Reworking a nanobody against a Dyadobacter CN hydrolase domain

The target was a CN hydrolase domain-containing protein from Dyadobacter, possibly just one domain of it: MLVFIPNQPRQVYSKQYLHADEEPYFIPGRKPVLIRWKERTISFAICYEVFVPEHACNVIQNGADIYIASVAKSAKGVVRAYKRLAQIAGDFGITVLMANSVGYQDNFQSAGFSASWSKDGELAGQLGDEADKLLLFNL

The starting binder was a 113-residue nanobody: DVQLVESGGGLVQPGGSLRLSCAASESISKGKAMAWYRQGPGEQRELVAVITVDGTTSYADSVKGRFTISRDNAKNMVYLLMSNLRPEDTAVYYCNRPNSEPWGQGTQVTVSS

Backbone model:
Amino acid sequence: MLVFIPNQPRQVYSKQYLHADEEPYFIPGRKPVLIRWKERTISFAICYEVFVPEHACNVIQNGADIYIASVAKSAKGVVRAYKRLAQIAGDFGITVLMANSVGYQDNFQSAGFSASWSKDGELAGQLGDEADKLLLFNL
Amino acid sequence: DVQLVESGGGLVQPGGSLRLSCAASESISKGKAMAWYRQGPGEQRELVAVITVDGTTSYADSVKGRFTISRDNAKNMVYLLMSNLRPEDTAVYYCNRPNSEPWGQGTQVTVSS
Repeated sequence: MLVFIPNQPRQVYSKQYLHADEEPYFIPGRKPVLIRWKERTISFAICYEVFVPEHACNVIQNGADIYIASVAKSAKGVVRAYKRLAQIAGDFGITVLMANSVGYQDNFQSAGFSASWSKDGELAGQLGDEADKLLLFNL
Repeated sequence: DVQLVESGGGLVQPGGSLRLSCAASESISKGKAMAWYRQGPGEQRELVAVITVDGTTSYADSVKGRFTISRDNAKNMVYLLMSNLRPEDTAVYYCNRPNSEPWGQGTQVTVSS
């Protein structure tokens, strides 16, 4: 995942917790990436990492108050991801954002439905399956 | 209502051990991650350990291998076992949910010879 902040060098977050089918082909990232922006501390997760309890616990320990998940999920995957991300938001008192792709990729259809959760675990905003939409939320 | 009550602090020699306790109301702790923080003289409050409801933990680098966070969900209690204490661990210790207010009064830990 590439991270761009105005007037700062490009940063790279490498997935720290691989799925078992990724392990033969990739080396896991070893460093957390936390971005300080407008008095907020932003953390990142890639796909499977949202289901790794240690990942969420570690980003909280490092001071995150915003959790951004980048995923590529089918309609079934979105239902499972929504439940988990709402739990993270409510359990840790943290704002959660999910960016999901729209359309066919690899061997499956990404369903869209990018969303946000407030720190009480409630859905705060949601997109449909349309491309090129913006999700607005208050911090 | 008193919602967070920290206890178990005291004066201890370097290398000693203490066990802190936190009584947290059900409205704060049930189904939620809990944490211990500390604040030294003239310093900002820092997070030292986190525990989820199912027992997943994380620690600040400065306390890894020396401190152990645990919880009893049936009793709404959170604990911090501190071992091999150093003068740098001297602080007021607080428990809370992550990213939450208000705070309890805390419990003072003083590590001095």

The site was largely helical, running from Pro53 to Gln61 and from Gln87 to Phe92 of the target, with adjoining loops. The binder's CDR2 and framework Leu47 met the first stretch, while CDR1 and CDR3 reached mainly the second. Residues are numbered sequentially along each chain, not by an antibody scheme.

Every structure and outcome here was computed, and none was measured. Each design was built on and compared with the best so far, called the reference.

With S58D + N99Y, predicted binding went down sharply. The binder's Ser58 had rested against the target's Cys57, Asn58 and Gln61, hydrogen bonding to Asn58, while Asn99 in CDR3 had bonded to the target's Phe92 backbone. The new charge or the bulky ring may have disrupted these contacts, but the variant could not be placed reliably.

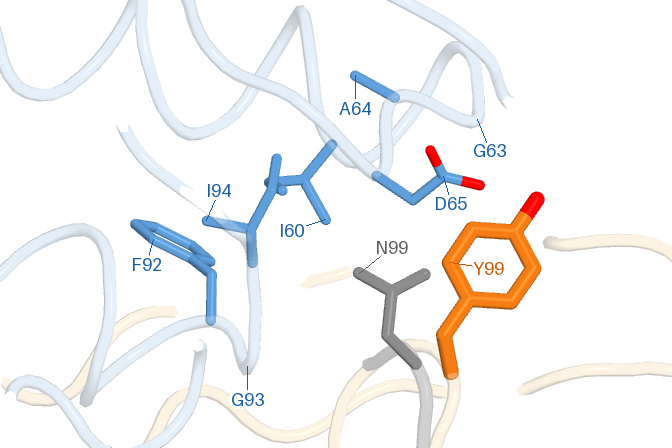
N99Y laid onto the earlier pose near the target's Asp65 and Phe92, with the old side chain gray, the new one orange and target residues blue. Dashes in these pictures mark polar contacts in a single prediction; some don't hold up in repeat predictions, and the text doesn't count them.

Carrying S58M + N99G, the binder was predicted to bind far worse than the reference. Methionine lacks serine's hydroxyl and glycine has no side chain, so both positions gave up hydrogen-bonding groups. With no dependable pose, the blame could not be divided.

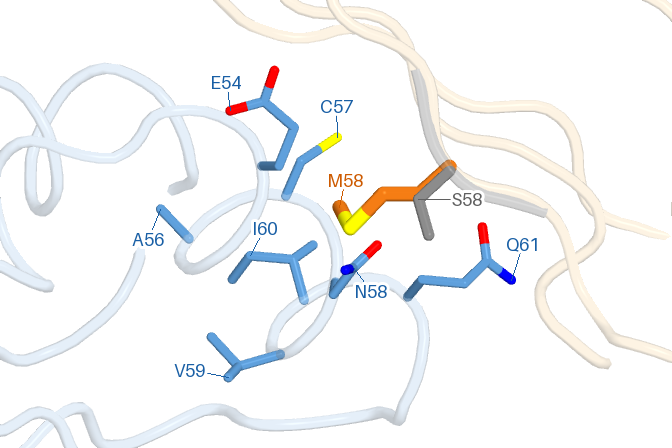
S58M laid onto the earlier pose beside the target's Cys57, Asn58 and Gln61.

What K32Q + T56M produced was weaker predicted binding. Lys32 in CDR1 had hydrogen bonded to the target's Gly90 backbone, and Thr56 in CDR2 had nestled against the target's Pro53, Glu54 and Cys57. Methionine may have been too long for that spot, though the uncertain pose left this open.

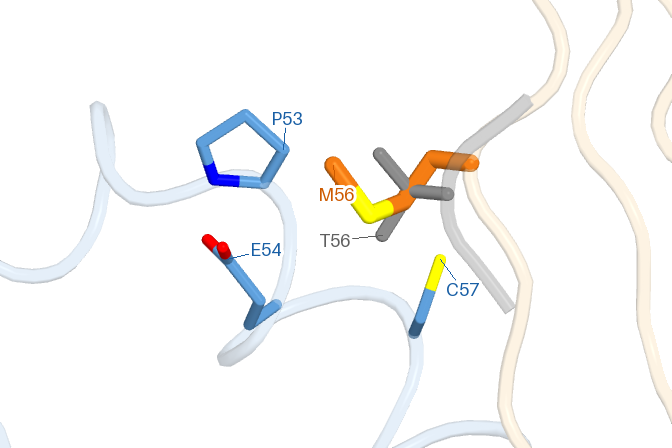
T56M beside the target's Pro53, Glu54 and Cys57.

Predicted affinity for the V50W + S58N variant fell steeply. The binder's Val50 and Ser58 had both lain against the target's Cys57 and Gln61. Enlarging both, especially to tryptophan, plausibly crowded the helix, but no convincing complex emerged to show it.

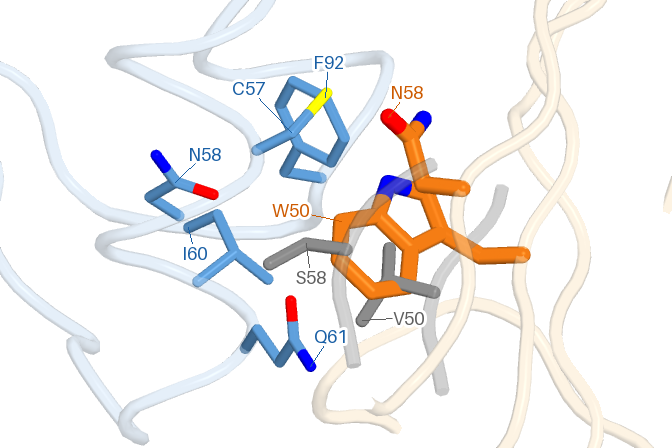
V50W + S58N near the target's Cys57, Asn58 and Gln61.

The expected effect of G31I + S58I on affinity was strongly detrimental. Gly31 in CDR1 had only grazed the target's Asp91, whereas isoleucine at binder position 58 put a branched, greasy group where a hydroxyl had bonded to the target's Asn58. That seemed the likelier problem, although the binding position was unresolved.

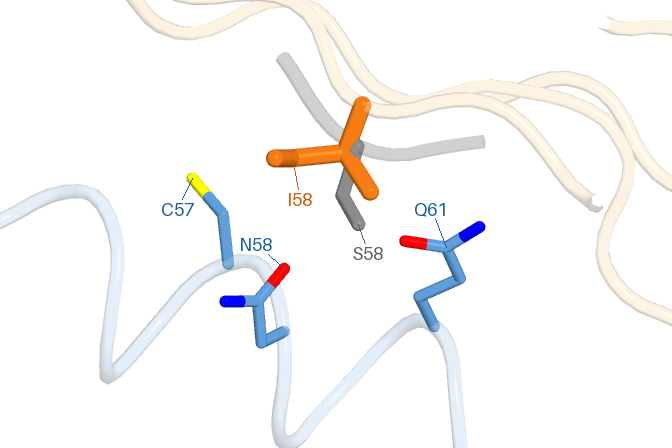
S58I beside the target's Cys57, Asn58 and Gln61.

What G31P + P98A did to predicted binding was reduce it greatly. Pro98 in CDR3 had leaned on the target's hydrophobic Ile60 and Phe92, and alanine offers less surface. Adding a proline to one loop and removing one from another could also have reshaped both. No trustworthy pose settled the matter.

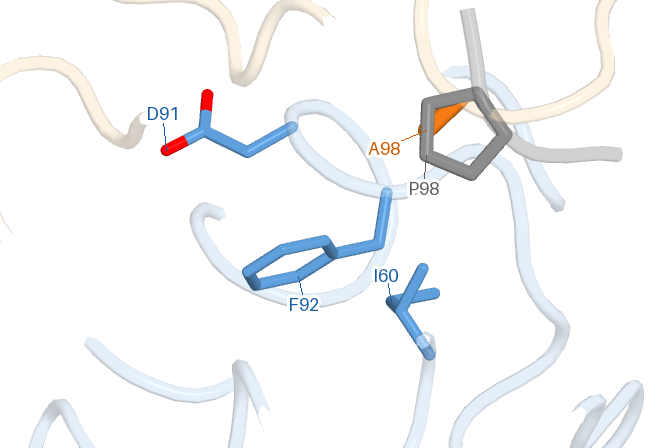
P98A near the target's Ile60, Asp91 and Phe92.

With T52A + S100R, predicted binding went up. Alanine at position 52 in CDR2 kept threonine's contact with the target's Phe92, so a methyl group was apparently enough there. Ser100 in CDR3 had made no consistent contact, but the longer arginine hydrogen bonded to the backbone of the target's Lys119. That reach may have helped, though neither swap was tried alone. This design became the reference.

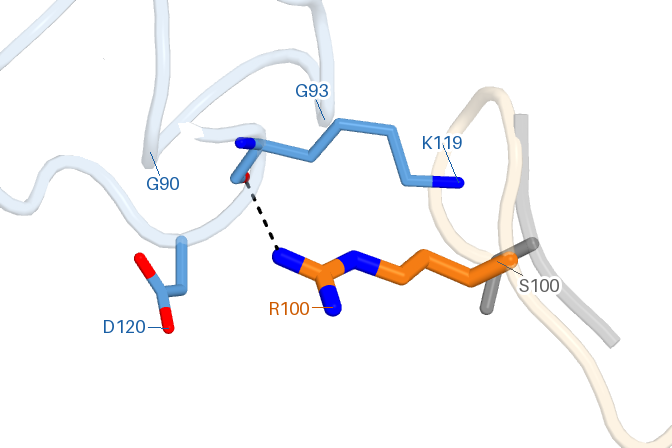
S100R near the target's Gly93, Lys119 and Asp120.

Carrying Y59G + N99K, the binder was predicted to bind better than the reference. Tyr59 in CDR2 had merely brushed the target's Gln61, while Gly59 bonded to it through its own backbone. Lys99 traded asparagine's bond to the target's Phe92 backbone for one to the Gly63 backbone, and formed a salt bridge with the target's Asp65. A long, positive side chain seemed to suit this acidic loop, which tyrosine and glycine could not have matched in charge. Both swaps were carried forward.

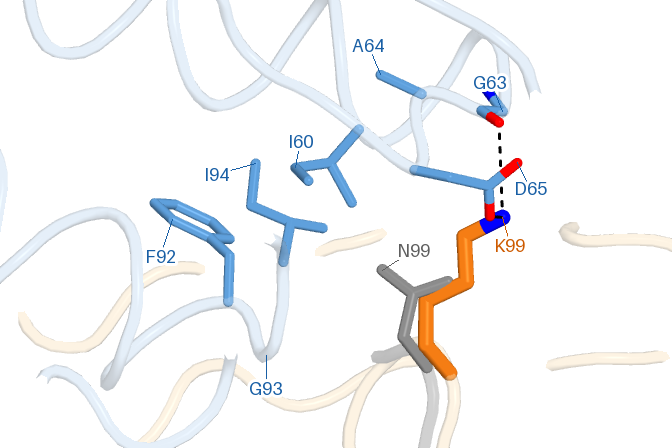
N99K beside the target's Gly63, Asp65 and Phe92.

What K32D + K99Y produced was much weaker predicted binding. Tyrosine removed the charge that had paired with the target's Asp65, and aspartate replaced the lysine bonded to the target's Gly90, putting an acid near the target's Asp91. Both looked electrostatically unfavorable, but no reliable pose confirmed it.

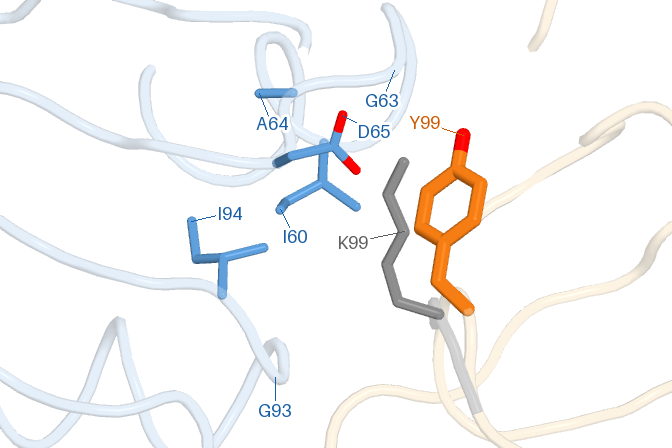
K99Y laid onto the earlier pose near the target's Gly63, Ala64 and Asp65.

Predicted affinity for the V53D + D54V variant stayed about the same. These CDR2 residues had only skimmed the target's Asp91 and Pro53, respectively. The new Asp53 sat close to the like-charged Asp91, and Val54 made no steady contact. The binder's Val50 and Ala52 lost contacts with the target's Gln61 and Phe92, while its Pro98 gained one with Phe92 and its Lys99 bonded to the target's Ala64 backbone. Gains and losses perhaps cancelled, and the reference was unchanged.

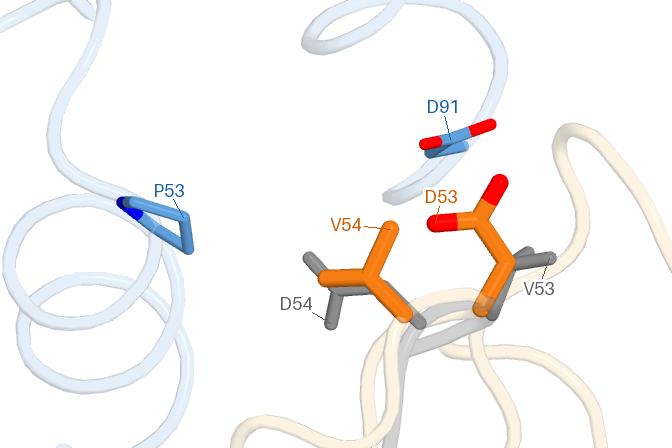
V53D + D54V near the target's Pro53 and Asp91.

The expected effect of D54S + T56L on affinity was strongly detrimental, and the variant found no settled pose. The binder's Asp54 had been marginal, but Thr56 had fitted against the target's Pro53, Glu54 and Cys57. Like methionine before it, leucine may have been too large there.

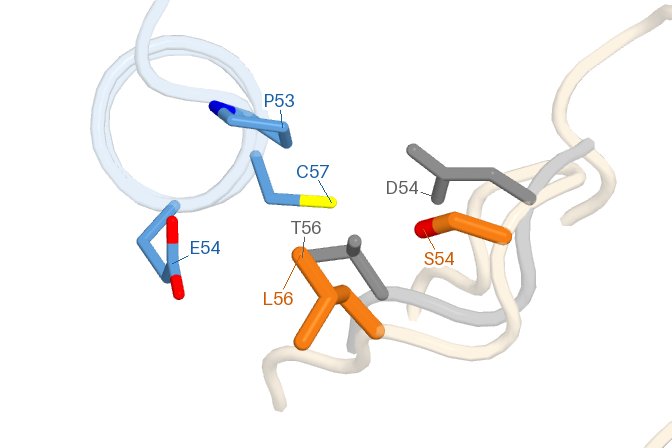
D54S + T56L beside the target's Pro53, Glu54 and Cys57.

What K32L + V53S did to predicted binding was improve it. Leu32 gave up lysine's bond to the target's Gly90 and lay against Asp91 instead. Ser53 hydrogen bonded to that same aspartate through both backbone and side chain, where valine had hardly made contact. The binder's Ala33 and Arg97 also gained bonds to Asp91, while its Val50, Ser58 and Pro98 lost packing against the target's Cys57, Asn58 and Ile60, respectively. The richer network around Asp91 apparently outweighed those losses, and this design became the reference.

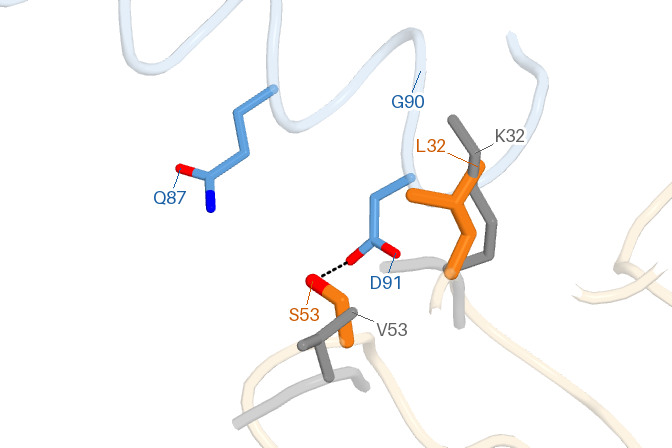
K32L + V53S near the target's Gln87, Gly90 and Asp91.

With L32V + P98N, predicted binding went down. Val32 exchanged leucine's packing on the target's Asp91 for a backbone hydrogen bond. The binder's Pro98 had by now been only lightly engaged, and asparagine bonded to the backbones of the target's Phe92 and Gly93. However, its neighbors let go: Arg97 lost its bonds to the target's Gly90 and Asp91, and Lys99 its bond to Gly63. Proline may have been holding CDR3 in a useful shape.

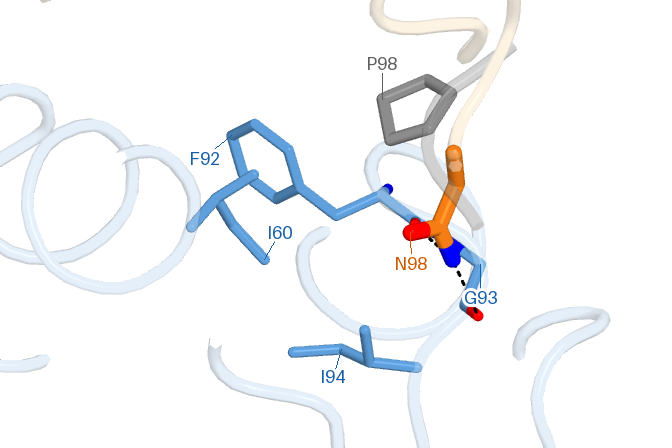
P98N beside the target's Ile60, Phe92 and Gly93.

Carrying S53R + S58G, the binder was predicted to bind worse than the reference. Arg53 touched the target's Gln87 and formed a salt bridge with Asp91, but serine's hydrogen bonds went, as did Leu32's packing and Ala33's backbone bonds there. Gly58 lost the bond to the target's Asn58 and scarcely reached Cys57 and Gln61. The salt bridge and new packing by the binder's Val50, Asp54 and Pro98 evidently did not compensate.

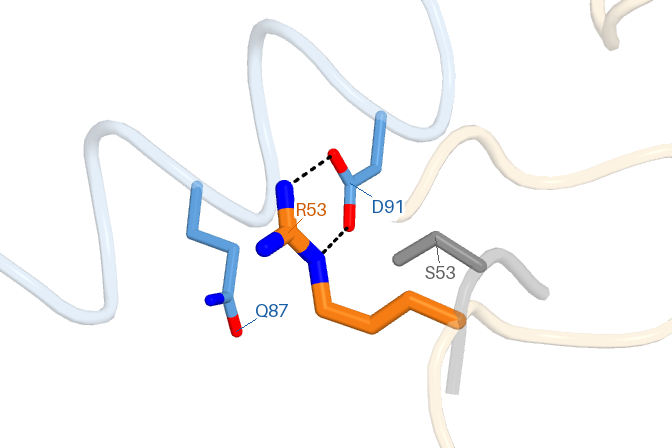
S53R near the target's Gln87 and Asp91.

What D54Y + R97G produced was far weaker predicted binding, with no credible pose. Tyrosine added bulk at the edge of CDR2, near the target's Pro53. Glycine removed the CDR3 arginine that had bonded to the backbones of the target's Gly90 and Asp91, probably the more serious change.

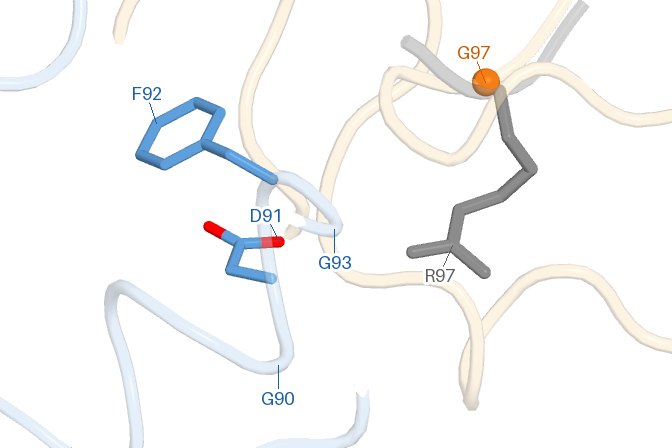
R97G laid onto the earlier pose near the target's Gly90, Asp91 and Phe92.

Predicted affinity for the S58I + P98L variant dropped heavily. Isoleucine again removed the hydroxyl bonded to the target's Asn58, and leucine replaced the rigid proline near the target's Ile60 and Phe92. Extra hydrophobic bulk seemed a poor substitute, though the complex was too uncertain to interpret.

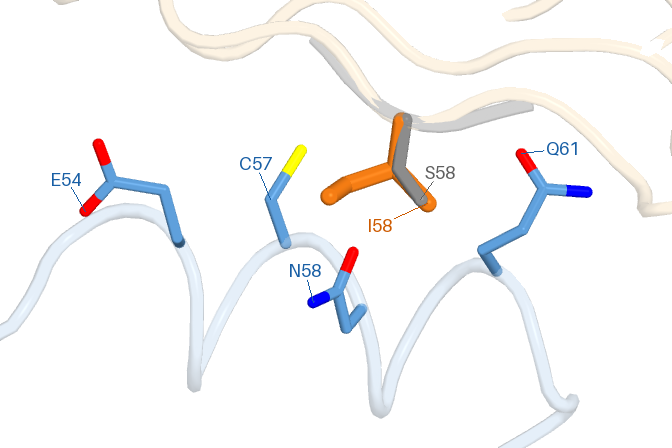
S58I laid onto the earlier pose beside the target's Cys57, Asn58 and Gln61.

The expected effect of D54N + R97E on affinity was strongly detrimental. The binder's Asn54 grazed the target's Pro53 just as aspartate had. Glu97 made no lasting contact, and Leu32 came away from the target's Asp91. Arginine can donate hydrogen bonds to the carbonyls at a helix end, whereas glutamate cannot and may be repelled, so position 97 was the likely cause.

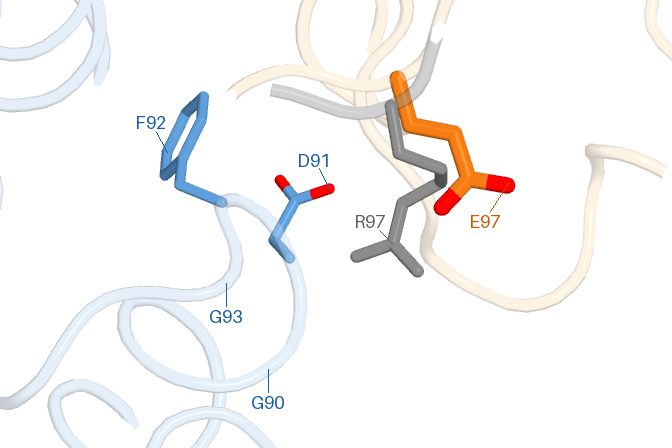
R97E near the target's Gly90, Asp91 and Phe92.

The best design overall carried K32L + T52A + V53S + Y59G + N99K + S100R. It was predicted to bind far better than the start, with a moderately confident interface: DVQLVESGGGLVQPGGSLRLSCAASESISKGLAMAWYRQGPGEQRELVAVIASDGTTSGADSVKGRFTISRDNAKNMVYLLMSNLRPEDTAVYYCNRPKREPWGQGTQVTVSS

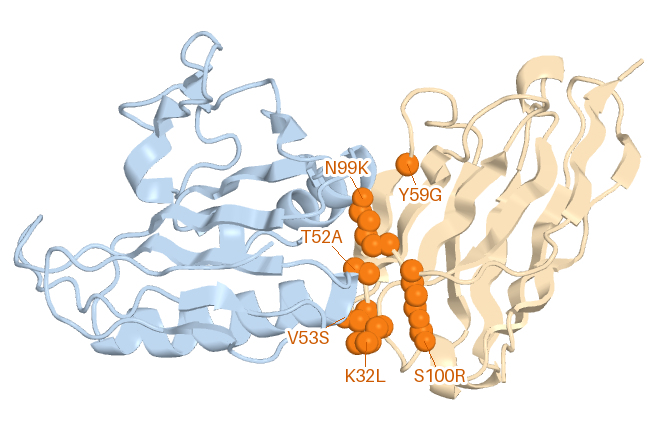
The final complex, with the target pale blue, the binder pale orange and the side chains changed from the start as orange spheres.

The predictions favored a binder that surrounded the target's Gly90, Asp91 and Phe92, using leucine at 32, alanine at 33 and 52, a small hydrogen-bond donor at 53 and arginine at 97. Along the other helix they favored compact residues, Val50, Thr56 and Ser58, with Leu47 and Gly59 offering backbone bonds to the target's Gln61. In CDR3, they favored Pro98 followed by a lysine that could reach the target's Asp65. Arg100 was retained, but its bond to the target's Lys119 was not among the final contacts.

The predictions disfavored extra bulk at binder positions 50 and 56, acids at 32 and 97, tyrosine or glycine at 99, and every replacement tried for Ser58, Arg97 or Pro98. Since swaps always came in pairs, each of these single-position preferences remains an inference.